Designing a minibinder for the glycerol operon regulatory protein

The target is the glycerol operon regulatory protein, or possibly one domain of it.

Target sequence: MTENDRDYIQSIERGFAVLTAFDEKNPNPSLADLAAETGLSRPAVRRILLTLQKLGYVTGNNSRWSLTPRVLSIGQHYSASHALTEAALPRLLEIAEQTHESASLGVLDGVDVVYAARVPVRRIMSINVSVGTRVPAYATSMGRALLAWAPTDIVDNVIANSTFDALTPTTITDEGAFHTALRVVREQGYALTSEELEDGLISLAAPVRDAGGSVVGVTACSTSAGRTTPEAFRTDVAPFLVEKANQLSADMGYRS

The starting design is a helical minibinder of 87 residues: MSARVRRFLEFLREEAEEWGISEETLQEALRTVRSNPNFQAFIDSEEDPEKARFGARIALAYVQHYLEQGIPINPERVLRQLEAWRR

Structure prediction before any mutation:
């Protein structure tokens, strides 16, 4: 499909493949490591690395390569210019103030949910979640709330391209069960997940709509099973979370 | 400077300490309020000290957001966000 597209530039694809091959597991990869990770030849990877180094995005040291801080600039202007992220801050602060739990804004990107905004609360600052962190849509309350009203082709894409790994004993791994879970979300107006992403994690998510009525993000609130039960969390928090998501939707121009 | 504005500046300091807000963000938030008479008038119009304290937390969040994104701090832009929230 993409191989027959006359407007597709393979060298750009390969450049991003090399950049995204750097991760926390191997932050200083060798040329050989990057070639193995990307499936590209060593000469191709070398040319890409030398180009990225000239552009200032990587640096080489003793046959090992590192990202430079310039890579942060690629994502810098996404959040700054995005009306949803700016409008979300006071609503996320209200959620965190009322619930004393983490509050976040998530957006869909491919098969993942990306954390687009967070609020600085004490417990959240002790947790290793940052803006730009990605979680699988199939296993998260945020993913369900994003997908419950999404066009069929978006839902089909997530299902076809998700691994559906059993991350816990309660992770939904069956397509039919997943569609049933989306229907429940549509009927109740929010998503609740209990220990589907990881043991002990309970999460609520509510949809945020733009002026056209399309779901463009989710507000989410998470807690632990040690502090509460899923039923208590839903009863105590879901109405308030939905109210704040609706206020954010109104800020975005949605009329309900 | 009015008593309510002085109290709001103290809320900024207290909220920044409680939530681990950087000194740079705090200093920019203080400057934002001190430099803008419309912002000070907005602060004076709020009788509820708990809403004023939460308003200070919101102001810190916006100043932090703009600093992290390299957006120049515009006191009127911060004020408009607080006005929209309080409404």

The site centers on a helical stretch of the target from Ser81 to Glu97 and a loop comprising Pro120, Val121 and Arg122. All structures and outcomes here are a model's predictions, unverified by experiment. Each step alters the working design, meaning the best so far, and is compared with it. Substituted residues always belong to the binder.

1. Q: Glu18, in helix 1, only grazes the target's Arg122. What does Glu18→Asp do?
A: Predicted binding is about the same, and the working design stays as it is. Asp18 also just brushes Arg122, so shortening the side chain while keeping its charge probably matters little.

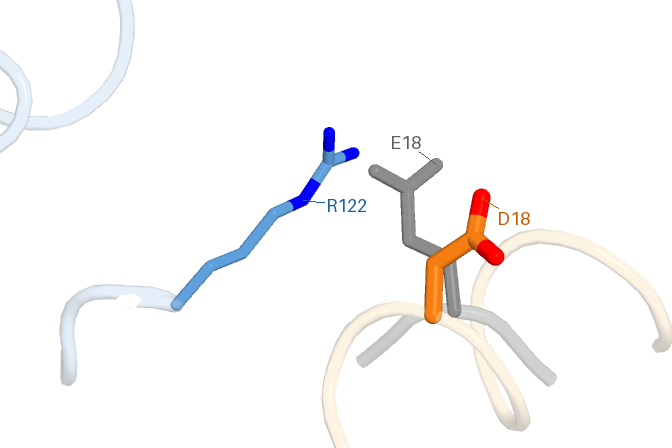
Glu18→Asp beside target Arg122, with the old side chain in gray, the new one in orange and target residues in blue. Only one of the repeated predictions is pictured each time, with dashes for its possible hydrogen bonds; some don't hold up in repeat predictions, and the text doesn't count them.

2. Q: In helix 4, Arg57 lies against the target's Leu93 and forms a salt bridge with Glu97. Gln69 contacts target Gln76 and Ala80, with a backbone hydrogen bond to Gln76. How do Arg57→Ser and Gln69→Glu fare together?
A: The pair is expected to hurt and is dropped. Ser57 hardly reaches the target's Leu93 and Met125, while Glu69 only skims Gly75, Gln76 and Ser79. Both positions lose contacts, so either could be responsible.

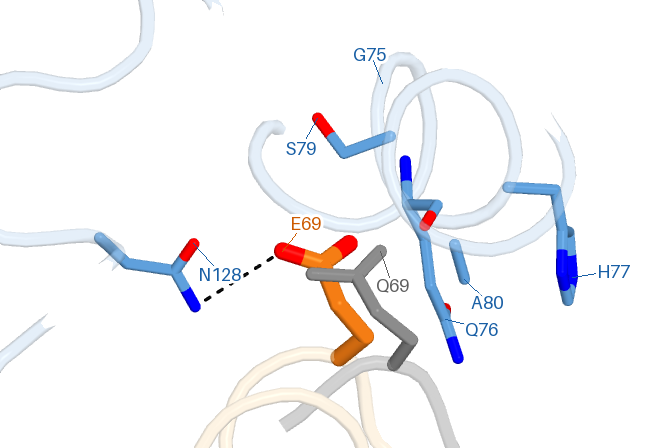
Gln69→Glu near target Gly75, Gln76, Ser79 and Ala80.

3. Q: Trp19, in helix 1, rests on the target's Pro120, Val121 and Arg122. Phe54, in helix 4, covers target Leu93, Glu94 and Glu97. What follows from Trp19→Arg with Phe54→Glu?
A: Predicted binding is weaker, and neither is kept. The binder shifts, Arg19 pairs with target Glu97, Glu54 finds no steady partner, and binder Trp85 loses its hydrogen bond to target Glu94. New polar contacts apparently cannot replace the packing of two aromatic rings.

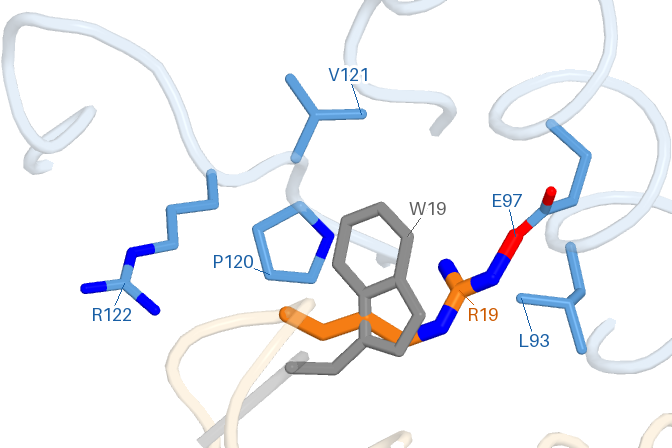
Trp19→Arg with target Leu93, Glu97, Pro120, Val121 and Arg122.

4. Q: His65, in helix 4, touches the target's Ser79 and Leu89. Trp85, in helix 5, sits on target Pro90 and hydrogen-bonds to Glu94. What is the effect of His65→Ile plus Trp85→Glu?
A: Predicted binding is much weaker, so both are discarded. The model cannot place the binder with confidence, leaving no new contacts to interpret. Removing rings from two helices at once may leave too little to seat it.

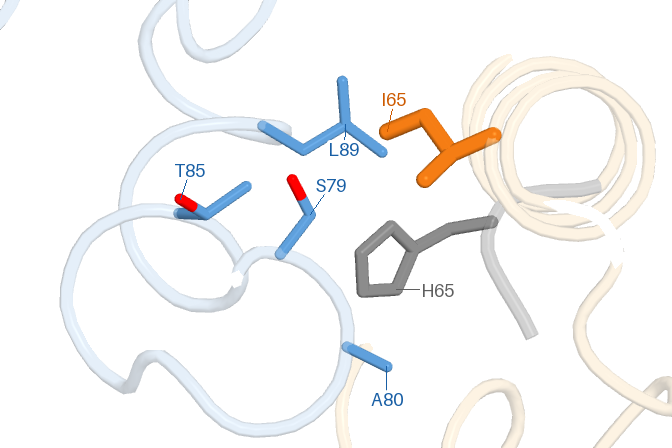
His65→Ile near target Ser79, Ala80, Thr85 and Leu89.

5. Q: In helix 5, Gln81 leans on the target's Glu86, and Ala84 has no steady target contact. What about Gln81→Arg with Ala84→Lys?
A: These substitutions are expected to help, and both enter the working design. Arg81 keeps the contact with Glu86 and adds a salt bridge, while Lys84 has no steady partner yet. Binder Glu18 also settles against target Arg122. The new charge pair is a plausible cause, though Arg81 is not tested alone.

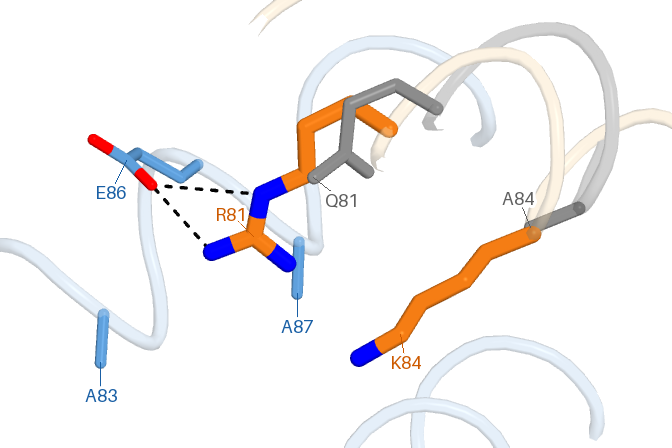
Gln81→Arg and Ala84→Lys near target Ala83, Glu86 and Ala87.

6. Q: Trp85 still contacts the target's Pro90 and Glu94. How does Trp85→Glu do by itself?
A: It weakens predicted binding and is set aside. Glu85 touches Pro90 and forms a salt bridge with target Arg91, but the binder moves. Despite new contacts elsewhere, its Phe54 leaves target Glu94 and Glu97, and its Ile58 leaves Pro90. The broad tryptophan ring probably helps hold helix 4 in position.

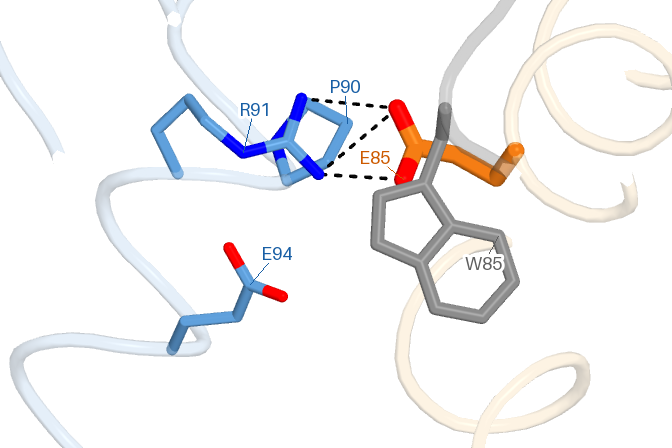
Trp85→Glu with target Pro90, Arg91 and Glu94.

7. Q: Thr25, in helix 2, makes no lasting target contact, and His65 now touches only the target's Leu89. What comes of Thr25→Val and His65→Tyr?
A: Predicted binding is stronger, and both are carried forward. Tyr65 hydrogen-bonds to target His82 and spreads over Thr85, Glu86 and Leu89. Its larger ring and hydroxyl likely suit this partly polar patch. Val25 stays off the interface, but an indirect contribution cannot be excluded.

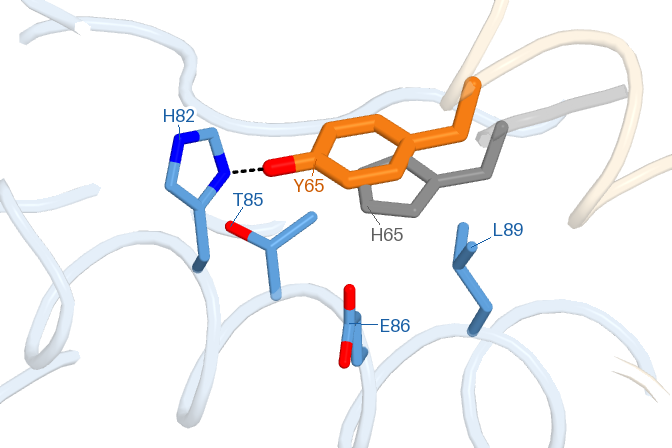
His65→Tyr with target His82, Thr85, Glu86 and Leu89.

8. Q: Phe54 lies across the target's Leu93, Glu94 and Glu97. What happens with Phe54→Leu?
A: This substitution is expected to hurt, so Phe54 stays. Leu54 only grazes Glu94. Being hydrophobic seems insufficient here, as leucine lacks the reach and flat face that let phenylalanine cover all three residues.

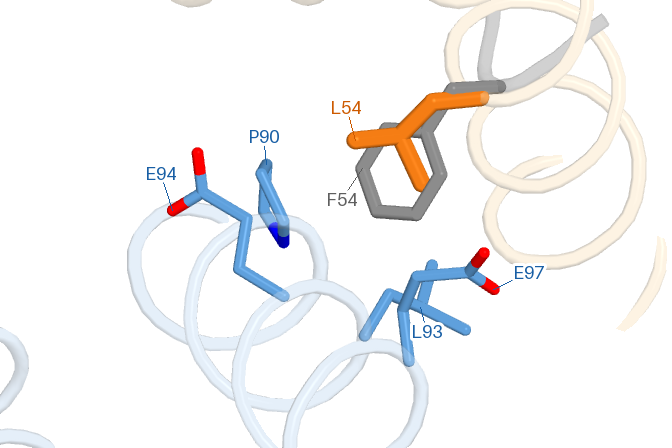
Phe54→Leu with target Pro90, Leu93, Glu94 and Glu97.

9. Q: Pro37, in helix 3, has no steady contact with the target. What does Pro37→Ala do?
A: Predicted binding is essentially unchanged, and the substitution is not adopted. Ala37 is also clear of the target, which probably explains the indifference.

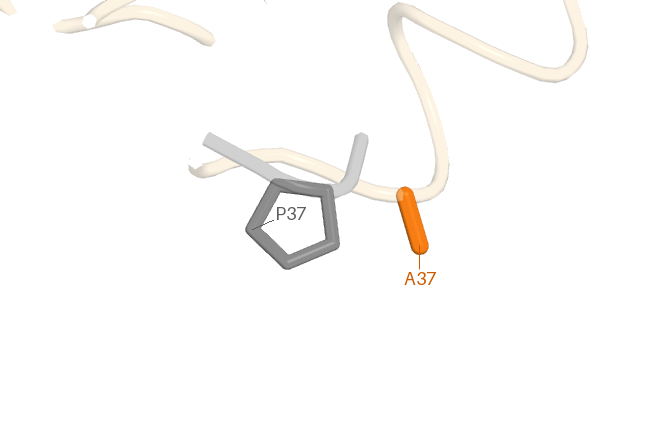
Pro37→Ala, with no target residue close enough to be drawn.

10. Q: Glu17, in helix 1, brushes the target's Arg122, and Arg77, in helix 5, forms a salt bridge with target Glu86. How does Glu17→Tyr with Arg77→Asn turn out?
A: The model predicts weaker binding, and the working design stands. Neither new residue holds a target contact. Asparagine is short and neutral, so the lost salt bridge is the likelier cause, although Tyr17 may contribute.

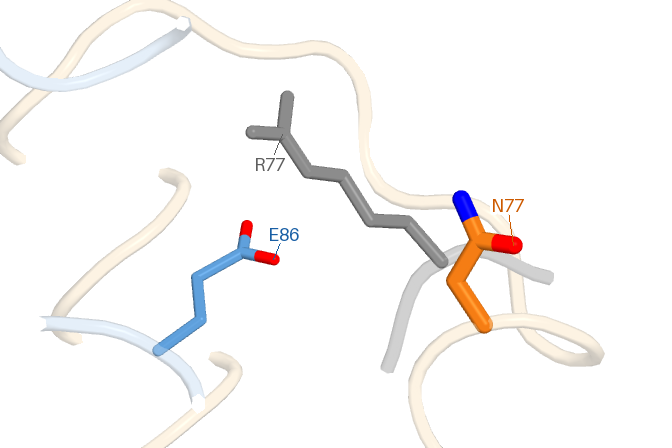
Arg77→Asn near target Glu86.

11. Q: In helix 4, Tyr62 contacts the target's Glu86, Leu89 and Pro90 and hydrogen-bonds to the Glu86 backbone. Tyr66 also touches and hydrogen-bonds to Glu86. What results from Tyr62→Trp and Tyr66→Phe?
A: Together they are expected to hurt badly, and both are rejected. Trp62 touches the same three residues, Phe66 scarcely meets Glu86, and both hydrogen bonds vanish. The binder gains some packing near target Leu93 and Glu97, but its Arg77 loses the Glu86 salt bridge and its Ile58 leaves Pro90. The bulk of Trp62, the missing hydroxyl at 66, or both may disrupt the cluster around Glu86.

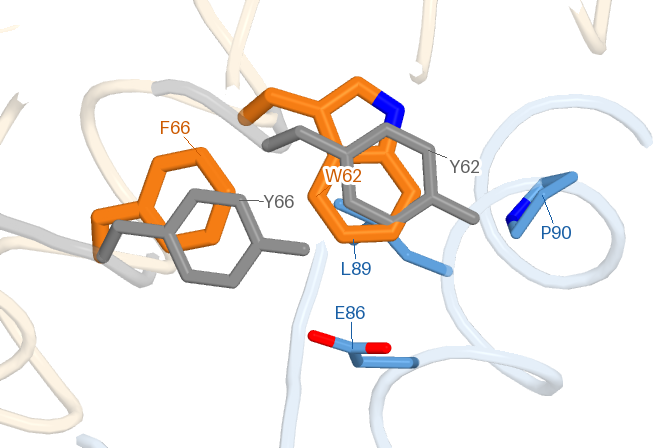
Tyr62→Trp and Tyr66→Phe with target Glu86, Leu89 and Pro90.

12. Q: Tyr62 retains its contacts with the target's Glu86, Leu89 and Pro90, including the backbone hydrogen bond. What is the effect of Tyr62→Leu?
A: Predicted binding is stronger, and Leu62 joins the working design. It touches only Glu86, while binder Arg81 gains contact with target Ala87. The contacts alone do not explain the gain, though a smaller side chain may let its neighbors settle. The hydrogen bond from position 62 appears dispensable.

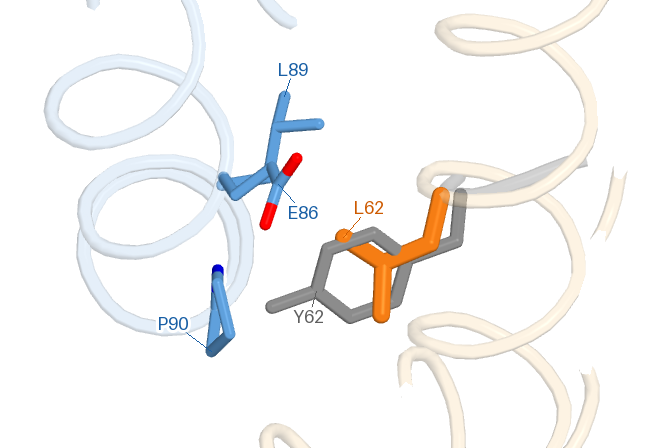
Tyr62→Leu with target Glu86, Leu89 and Pro90.

13. Q: Trp19 rests on the target's Pro120 to Arg122 loop, and Phe54 on target Leu93, Glu94 and Glu97. How do Trp19→Leu and Phe54→Val fare?
A: Far weaker binding is predicted, so neither is retained. Leu19 loses the loop, and Val54 hardly reaches Glu97. Binder Glu15 gains a salt bridge with target Arg122, but binder Glu50 and Arg53 approach like charges on target Glu97 and Arg122, respectively. The smaller side chains probably cannot fill in for the rings, though their separate shares are unknown.

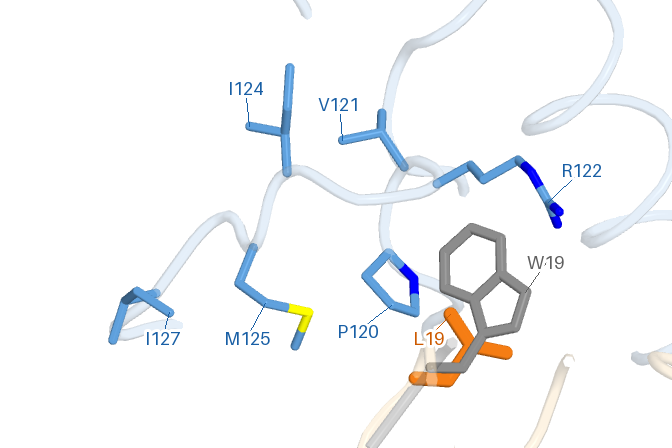
Trp19→Leu near target Pro120, Val121, Arg122 and Met125.

14. Q: Glu17 now has no steady target contact, while Phe54 still covers the target's Leu93, Glu94 and Glu97. What follows from Glu17→Asp with Phe54→Tyr?
A: The pair is expected to hurt greatly and is not kept. Asp17 has no steady partner, and Tyr54 retains only Glu97. Binder Trp19 loses target Val121, and binder Lys84 loses a hydrogen bond it had acquired to the backbone of target Asp251. The added hydroxyl may fit poorly near Leu93, but an effect of Asp17 is not ruled out.

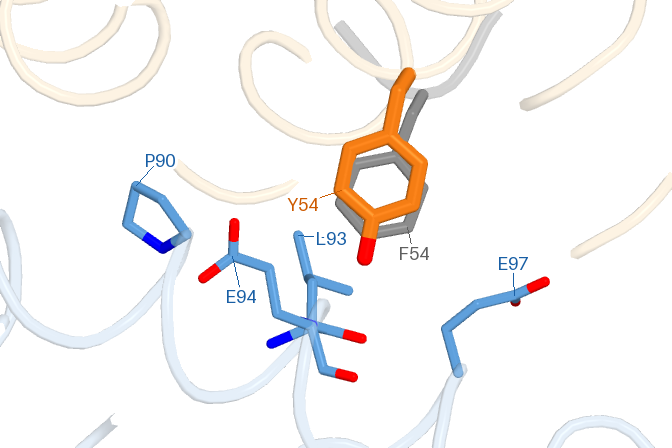
Phe54→Tyr with target Pro90, Leu93, Glu94 and Glu97.

The best design overall comes from step 12 and carries Thr25→Val, Tyr62→Leu, His65→Tyr, Gln81→Arg and Ala84→Lys. Its predicted binding is much stronger than the starting design's, and its interface is modelled with confidence.

Final sequence: MSARVRRFLEFLREEAEEWGISEEVLQEALRTVRSNPNFQAFIDSEEDPEKARFGARIALALVQYYLEQGIPINPERVLRRLEKWRR

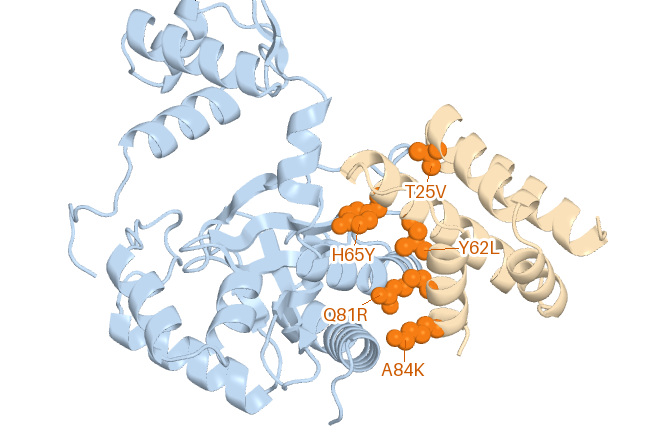
The whole final complex, with the target in pale blue, the binder in pale orange and side chains that differ from the start as orange spheres.

For this target, the predictions favor a binder that combines aromatic packing with polar partners for the target's Glu86. On the binder, Trp19 covers the target's Pro120 to Arg122 loop, Phe54, Arg57 and Ile58 share target Leu93, and Trp85 rests on target Pro90. Binder Arg77 and Arg81 supply positive charge to Glu86, Tyr66 offers it a hydrogen bond, and Tyr65 reaches target His82. At binder position 62, leucine is preferred to tyrosine.

The predictions argue against trading the binder's rings at 19, 54 and 85 for smaller or charged side chains, even when a new salt bridge forms. They also caution against tyrosine at 54, extra bulk at 62, and losing the hydroxyl at 66 or the charge at 77, although those warnings all rest on paired substitutions.